# Designing a minibinder against the thioesterase YigI

The target is YigI, a medium/long-chain acyl-CoA thioesterase from Pseudomonadota. The binding site spans several of its strands and the loops beside them, mixing hydrophobic, polar and charged side chains.

Target sequence (possibly one domain of the protein): MEFKVRIPFVQHLGFELLRFENGESQIALAPKDEHLNSWNVLHGGVTMTLLDVAMAHAARSAGLVASGTADAATPVKPAKPAKGTPDPRGVVTIEMKTSFMRPGVGPVVAHGKLLTQTPTMAFCEASLIDAKGELVAHATGTFKYLRALPVGERRVRRLNASD

Starting binder, a helical miniprotein of 84 residues: MPDFDAMTSQQLKHFLVQVDLENYPLLKSPDPEIRRLARELYDLIDVAVFEIINMESNGEYDPEKLRDTLEAIAELAEKLRRMQ

Backbone model:
């Protein structure tokens, strides 16, 4: 399945999207040498990236602005006329905590899950599972839904109390 | 008023998360003045998050704009609290 957003770092690492729906995600990696640490197991940074991307995609799979139904994916900001602007809200990672439990050896799959959301934030978890079904690592994270990331000129803020 | 210039990007993000958690129900307040102010608060939060992302990526960011935005957020959040 194709990633909904172009993420150059994710493409560079060779992550494969397997599931993206209903507050869930699955992201696979078959490790190559460039993914390994000096002990020839999955680098902790790559493990954290898999978990972060899985949680972010779990949040995006449930937080779509266009759903319009009774789900929790409600727009927070006034929508502007979005000519060429992505309809799905972008998400940014506010924080995450990762627990490393086993060495990552061989193919792995990160399972991302939305735990709960507000109109403006998502709280997620993800588990990295190896080919034997063993838990390699687990993370929790907090994400912020945003209208769009800035492209080009920064906006000048208008103060509420300027009157 | 917190000293935002002395805070790391993570501390600034934690401040914004706290403001967000305390105020998101006001976006649906039956009081139209509270709804309007809450919308303004959330526009400011969005600006602050974008500046923090730029700061974290070693991109160009405007430190005075970030500080001013954070101060406006704190003031507006306090105003909303007093209206409750």
């Amino acid at each position: 399945m194709e990633f909904k957003v172009r993420i150059p770092f994710v493409q560079h690492l060779g992550f494969e999207l397997l599931r993206f729906e209903n507050g869930e995600s699955q992201i696979a990696l078959a490790p190559k040498d460039e993914h390994l640490n000096s002990w020839n197991v999955l680098h902790g940074g790559v493990t954290m990236t898999l978990l972060d991307v899985a949680m972010a995609h779990a949040a995006r799979s449930a937080g779509l602005v266009a759903s319009g139904t009774a789900d929790a994916a409600t727009p927070v900001k006034p929508a502007k006329p979005a000519k060429g602007t992505p309809d799905p809200r972008g998400v940014v990672t506010i924080e995450m905590k990762t627990s490393f439990m086993r060495p990552g050896v061989g193919p792995v799959v990160a399972h991302g899950k939305l735990l709960t959301q507000t109109p403006t934030m998502a709280f997620c978890e993800a588990s990295l599972i190896d080919a034997k079904g063993e838990l390699v690592a687990h993370a929790t994270g907090t994400f912020k839904y945003l209208r769009a990331l800035p492209v080009g000129e920064r906006r000048v803020r208008r103060l509420n109390a300027s009157d | 008023m917190p000293d935002f210039d002395a805070m790391t990007s993570q501390q600034l993000k934690h401040f914004l998360v706290q403001v967000d958690l305390e105020n998101y129900p006001l976006l649906k307040s039956p009081d139209p003045e509270i709804r309007r102010l809450a919308r303004e608060l959330y526009d400011l939060i969005d600006v602050a998050v974008f500046e923090i992302i730029n700061m974290e990526s070693n991109g160009e960011y405007d430190p005075e704009k970030l500080r001013d935005t954070l101060e406006a957020i704190a003031e507006l959040a306090e105003k909303l609290r007093r209206m409750q």

Every structure and outcome here is a computed prediction, and none has been tested by experiment.

At the start, the binder's first helix lies against the target's Ile94, Lys144 and the stretch from Thr118 to Phe123. Its second helix meets the target's Val92, Thr120, Leu146, Arg147 and Leu149. Each mutant is made from the running best and compared with it, and all substitutions are in the binder.

## 1. p.Arg39Asp

Arg39, in the binder's second helix, has no steady contact with the target. Would ordering p.Arg39Asp give you a better predicted binder than you have now?

Result: Yes, a better one, and it becomes the running best. Asp39 forms a salt bridge with the target's Arg147, and the binder's Asp46 gains packing against the target's Leu146. The likely reason is that a negative charge suits the surroundings of Arg147 better than another positive one.

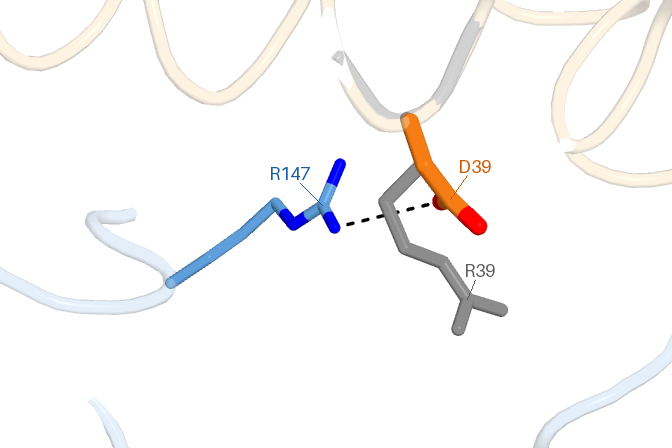
The p.Arg39Asp substitution beside the target's Arg147, with the old side chain in gray, the new one in orange and target residues in blue. Throughout, dashed lines are the polar contacts of just the one model drawn; the text follows the consensus of the predictions, so the two can differ.

## 2. p.Lys13Ala/p.Lys28His

Both positions are in the first helix. Lys13 packs against the target's Ile94 and hydrogen-bonds to its backbone, while Lys28 makes no lasting contact. Does this pair weaken predicted binding?

Result: Yes, greatly, and the mutant is discarded. It cannot be placed on the target with confidence, so its contacts are unknown. Alanine lacks lysine's reach and its side-chain hydrogen-bond donor, which makes position 13 the natural suspect, but the paired change leaves the blame unsettled.

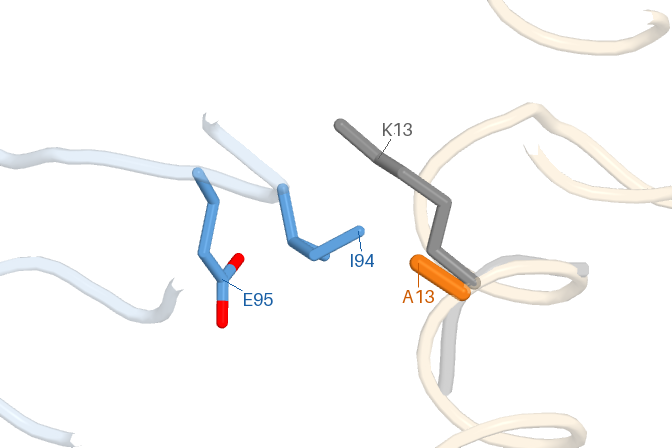
The p.Lys13Ala substitution, shown with the target's Ile94 and Glu95.

## 3. p.Tyr24Trp/p.Glu75Ala

Tyr24, in the first helix, rests on the target's Thr118 and Pro119. Glu75, in the third, has no steady partner on the target. Is predicted binding tighter or looser after these substitutions?

Result: Tighter, and both are carried forward. Trp24 rests on the same residues, Ala75 stays out of contact, and the binder's Leu21 gains packing against the target's Phe123. Tryptophan's broader ring may cover the proline better, although this mutant cannot separate that from an indirect effect of Ala75.

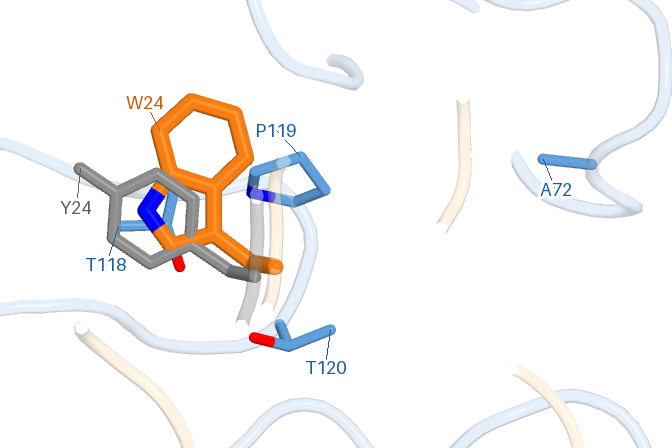
The p.Tyr24Trp substitution, shown with the target's Ala72, Thr118, Pro119 and Thr120.

## 4. p.Leu21Ala

Leu21, in the first helix, packs against the target's Phe123. Would p.Leu21Ala be expected to give you a better binder?

Result: No, a worse one, so leucine stays. Ala21 has no steady contact, the binder shifts, and its Asp20 loses a salt bridge to the target's Lys144. A methyl group is probably too short to reach the aromatic ring and hold this helix in place.

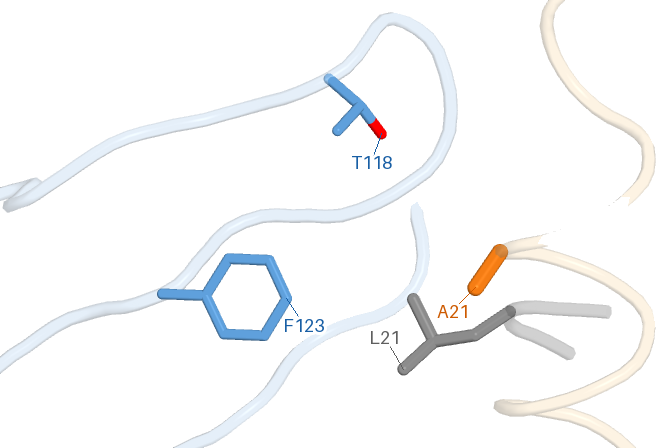
The p.Leu21Ala substitution, shown with the target's Thr118 and Phe123.

## 5. p.Lys28Met

Lys28 of the first helix now just grazes the target's Ser67 and Thr69. Does p.Lys28Met weaken binding in the prediction?

Result: No, it strengthens it, and Met28 joins the running best. The binder settles differently, with methionine only brushing the target's Ser67 and Pro119. Such light contacts do not explain the gain, though an uncharged side chain may be easier to accommodate at this edge.

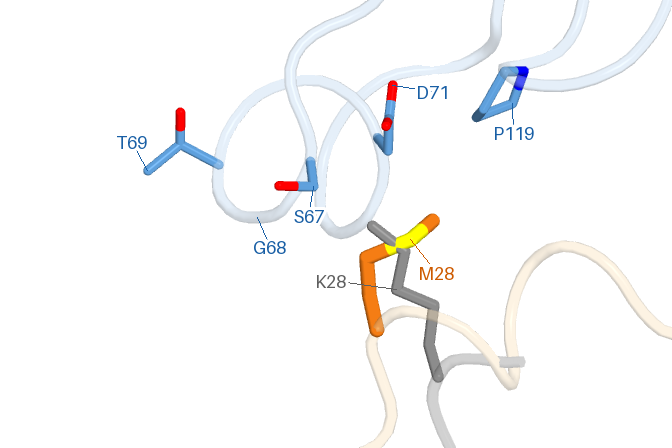
The p.Lys28Met substitution, shown with the target's Ser67, Gly68, Thr69, Asp71 and Pro119.

## 6. p.Glu40Ile/p.Ile45Glu

In the second helix, Glu40 has no steady target contact and Ile45 lies against the target's Lys144. Should you expect tighter or looser binding after this pair?

Result: Much looser, and neither is kept. Ile40 makes no steady contact either, while Glu45 forms a salt bridge with Lys144. The binder moves, bringing its Val49 against Lys144 and its Phe50 against the target's Val156, but its Asp20 loses the bridge to Lys144. Glu45 may simply compete with Asp20 while giving up hydrophobic packing, though a cost from Ile40 cannot be excluded.

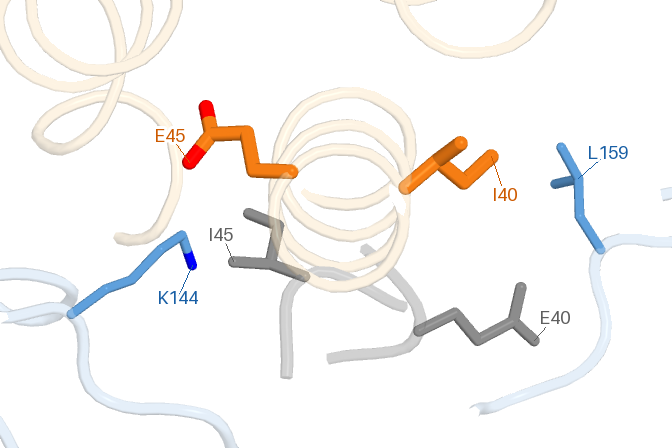
The p.Glu40Ile/p.Ile45Glu substitutions, shown with the target's Lys144 and Leu159.

## 7. p.Trp24Phe/p.Asp43Val

Trp24 covers the target's Thr118 and Pro119, and Asp43, in the second helix, forms a salt bridge with the target's Arg147. Would ordering this mutant improve on the running best, going by the prediction?

Result: No, it is a worse binder and is set aside. Phe24 keeps the same partners, but Val43 gives up the bridge and only skims the target's Arg154. The binder's Tyr42 also comes off Arg147. The smaller ring, the lost charge or both could be responsible.

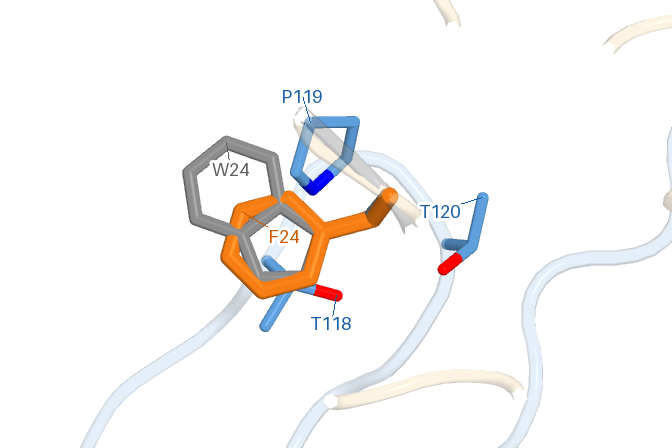
The p.Trp24Phe substitution, shown with the target's Thr118, Pro119 and Thr120.

## 8. p.Lys13Arg

Lys13 lies along the target's Ile94 and donates a hydrogen bond to its backbone. Does p.Lys13Arg, which keeps the positive charge, weaken modelled binding?

Result: Yes, by a large margin, so lysine stays. Arg13 preserves the interactions with Ile94 and adds a hydrogen bond to the backbone of the target's Thr93, while the binder shifts. These contacts do not account for the loss. Perhaps the bulkier guanidinium group fits only by moving the binder into a poorer position.

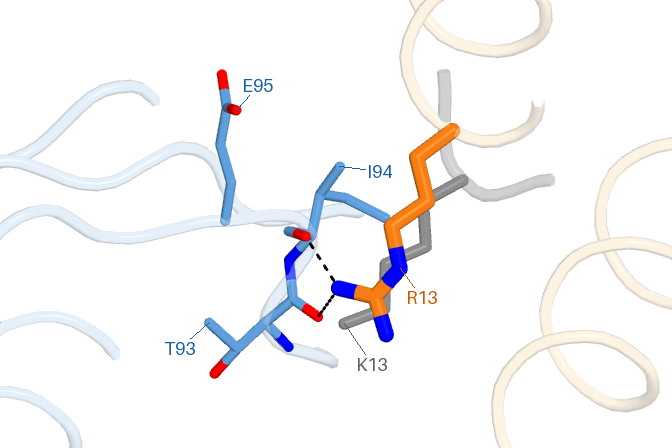
The p.Lys13Arg substitution, shown with the target's Thr93, Ile94 and Glu95.

## 9. p.Asp39Arg/p.Asn58Tyr

Asp39 pairs with the target's Arg147, while Asn58 sits in a binder loop without a steady target contact. Is the predicted binding tighter or looser with these substitutions?

Result: Looser, and the running best stands. Arg39 forms a salt bridge with the target's Asp71 instead, and Tyr58 finds no partner. The binder shifts, and its Ile45 leaves the target's Lys144. Tyr58 may contribute, but the outcome agrees with mutant 1, where aspartate alone improves on arginine.

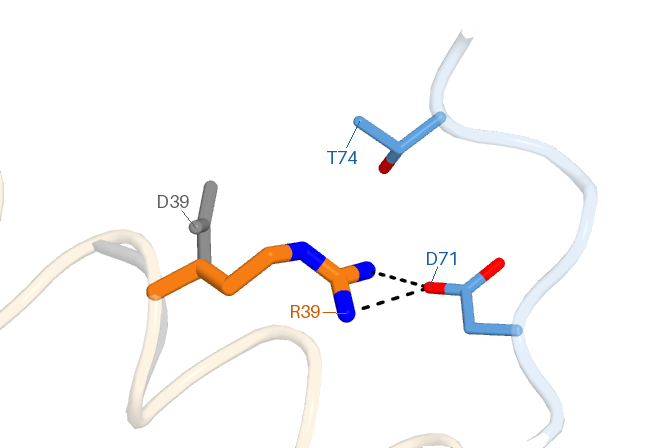
The p.Asp39Arg substitution, shown with the target's Asp71 and Thr74.

## 10. p.Leu21Ile

In the running best, Leu21 nestles against the target's Met121 and Phe123. Would its isomer, introduced by p.Leu21Ile, make a better predicted binder?

Result: No, a worse one, which is not kept. Ile21 loses Phe123 and makes only glancing contact with Met121. The binder moves, and its Ile45 again comes off the target's Lys144. Isoleucine branches closer to the backbone than leucine, so shape seems to matter here as well as hydrophobicity.

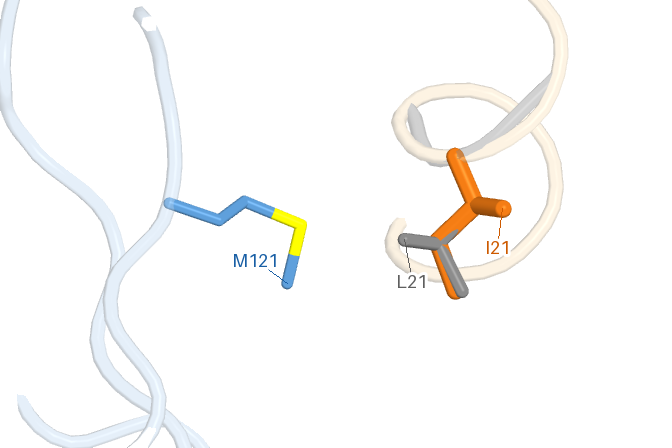
The p.Leu21Ile substitution, shown with the target's Met121.

## 11. p.Tyr42Arg

Tyr42, in the second helix, leans on the target's Thr120 and Arg147. Is p.Tyr42Arg predicted to weaken binding?

Result: No, binding looks about the same, and Tyr42 is retained. Arg42 packs against the same residues but brings a positive charge close to Arg147. As the binder shifts, its Asp46 gains contact with the target's Leu146 and its Ile45 loses the target's Lys144. The gains and costs may roughly cancel.

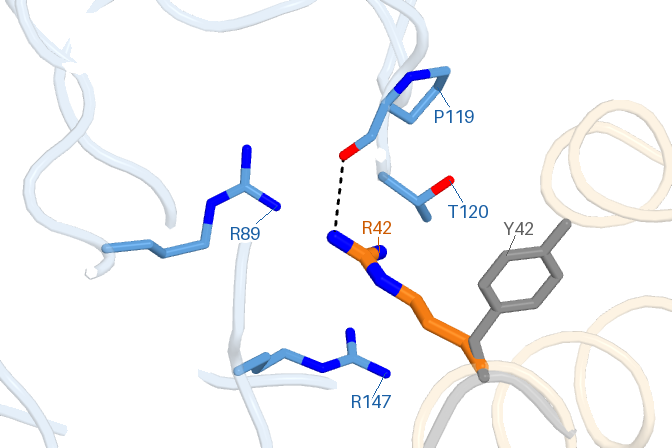
The p.Tyr42Arg substitution, shown with the target's Arg89, Pro119, Thr120 and Arg147.

## 12. p.Trp24Tyr/p.Asp39Arg

Trp24 sits on the target's Thr118 and Pro119, and Asp39 bridges to the target's Arg147. Does the modelled binding get tighter or looser when both return to their starting residues?

Result: Much looser, so both reversions are dropped. Tyr24 keeps the same partners, but Arg39 has none that is steady. The binder shifts, pulling its Tyr42 off Arg147 and its Ile45 off the target's Lys144. The drop exceeds that of mutant 9, which also carries Arg39, suggesting that the loss of tryptophan adds to the cost.

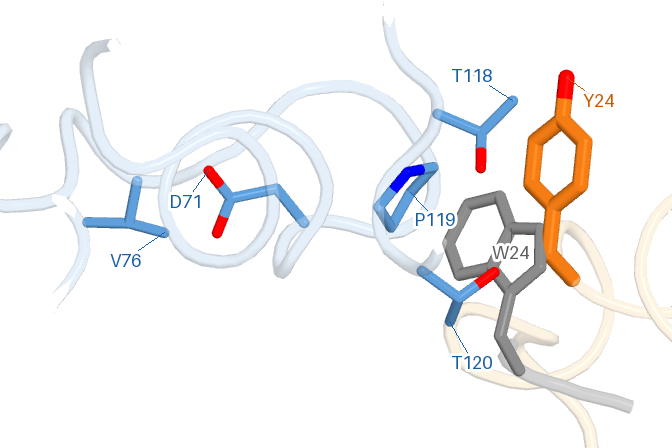
The p.Trp24Tyr substitution, shown with the target's Asp71, Val76, Thr118, Pro119 and Thr120.

## 13. p.Trp24Leu

Here only Trp24 changes, trading the ring that covers the target's Thr118 and Pro119 for an aliphatic side chain. Would ordering p.Trp24Leu get you a better binder, as predicted?

Result: No, a worse one, and tryptophan stays. Leu24 still touches both residues, and a shift brings the binder's Asp46 against the target's Leu146 and its Val49 against the target's Lys144. This substitution isolates the value of Trp24, which probably comes from its broad, flat surface.

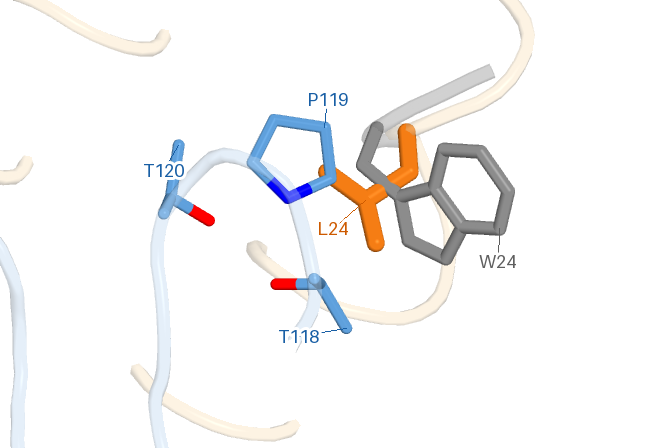
The p.Trp24Leu substitution, shown with the target's Thr118, Pro119 and Thr120.

## 14. p.Lys13Tyr

Lys13 meets the target's Ile94 through both packing and a backbone hydrogen bond. Does p.Lys13Tyr weaken the computed binding?

Result: Yes, sharply, and it is rejected. Tyr13 packs against Ile94 without the hydrogen bond. The binder moves, its Phe50 reaching the target's Val156 and its Ile45 leaving the target's Lys144. Since arginine keeps the bond and also fares badly, the position seems to need lysine's slender shape along with its polar tip.

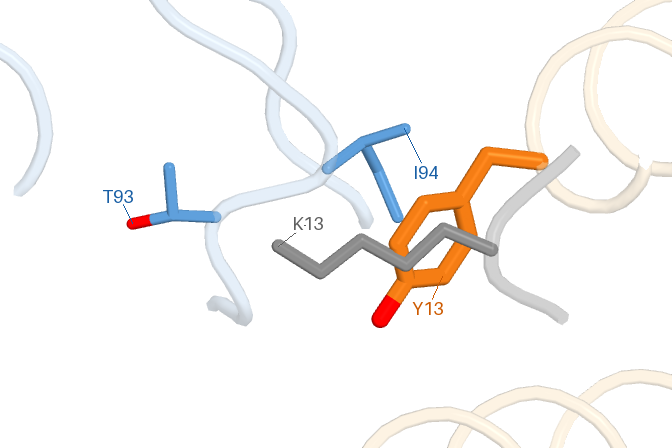
The p.Lys13Tyr substitution, shown with the target's Thr93 and Ile94.

## 15. p.Asp46Gln

Asp46, in the second helix, now makes only faint contact with the target's Lys144 and Arg147. Tighter or looser predicted binding after p.Asp46Gln?

Result: Much tighter, and this becomes the running best. The binder adjusts its position, and Gln46 packs against the target's Leu146 and Arg147 while hydrogen-bonding to the backbone of Arg147. Glutamine is longer than aspartate, and its amide can donate as well as accept hydrogen bonds. That probably lets it engage a loop that aspartate uses poorly, despite its complementary charge.

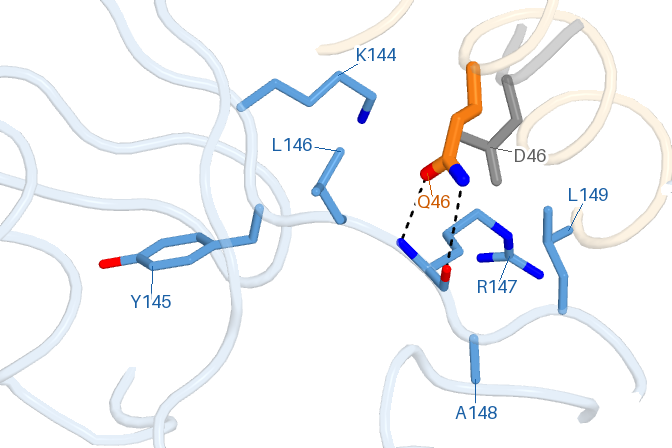
The p.Asp46Gln substitution, shown with the target's residues from Lys144 to Leu149.

## The final design

The best design overall is mutant 15, which carries p.Tyr24Trp/p.Lys28Met/p.Arg39Asp/p.Asp46Gln/p.Glu75Ala. It is predicted to bind far better than the starting design, and its interface is modelled with confidence.

Final sequence: MPDFDAMTSQQLKHFLVQVDLENWPLLMSPDPEIRRLADELYDLIQVAVFEIINMESNGEYDPEKLRDTLEAIAALAEKLRRMQ

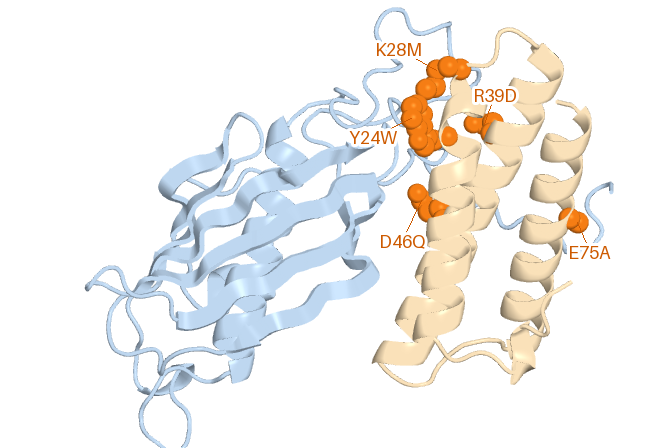
The whole final complex, with the target in pale blue, the binder in pale orange and side chains that differ from the start as orange spheres.

## What this target wants from a binder

On the binder's first helix, the predictions favor lysine at 13 against the target's Ile94, leucine at 21 against its Phe123, and tryptophan at 24 over its Thr118 and Pro119. Methionine is preferred to lysine at 28. The binder's Val17 and Asp20, never varied, pack against the target's Met121, with Asp20 also bonding to the target's Thr120 and Lys144.

On the second helix, the predictions favor surrounding the target's Arg147, with aspartate at 39 for its charge and glutamine at 46 for its backbone. The binder's Asp43 bridges to the target's Arg147 and Arg157, though it is never tested alone, and position 42 accepts tyrosine or arginine. The binder's hydrophobic Ile45, Val47, Val49 and Phe50 complete the interface, against the target's Lys144, Val156, Ile94 and Leu146 respectively.

The predictions argue against replacing Lys13, even with arginine, and against shortening or rebranching Leu21, shrinking Trp24 or putting arginine at 39. They also disfavor the mutants with glutamate at 45 or valine at 43, although each includes a second substitution. A new salt bridge or hydrogen bond is no guarantee of a predicted gain here, especially when it unsettles the contacts already in place.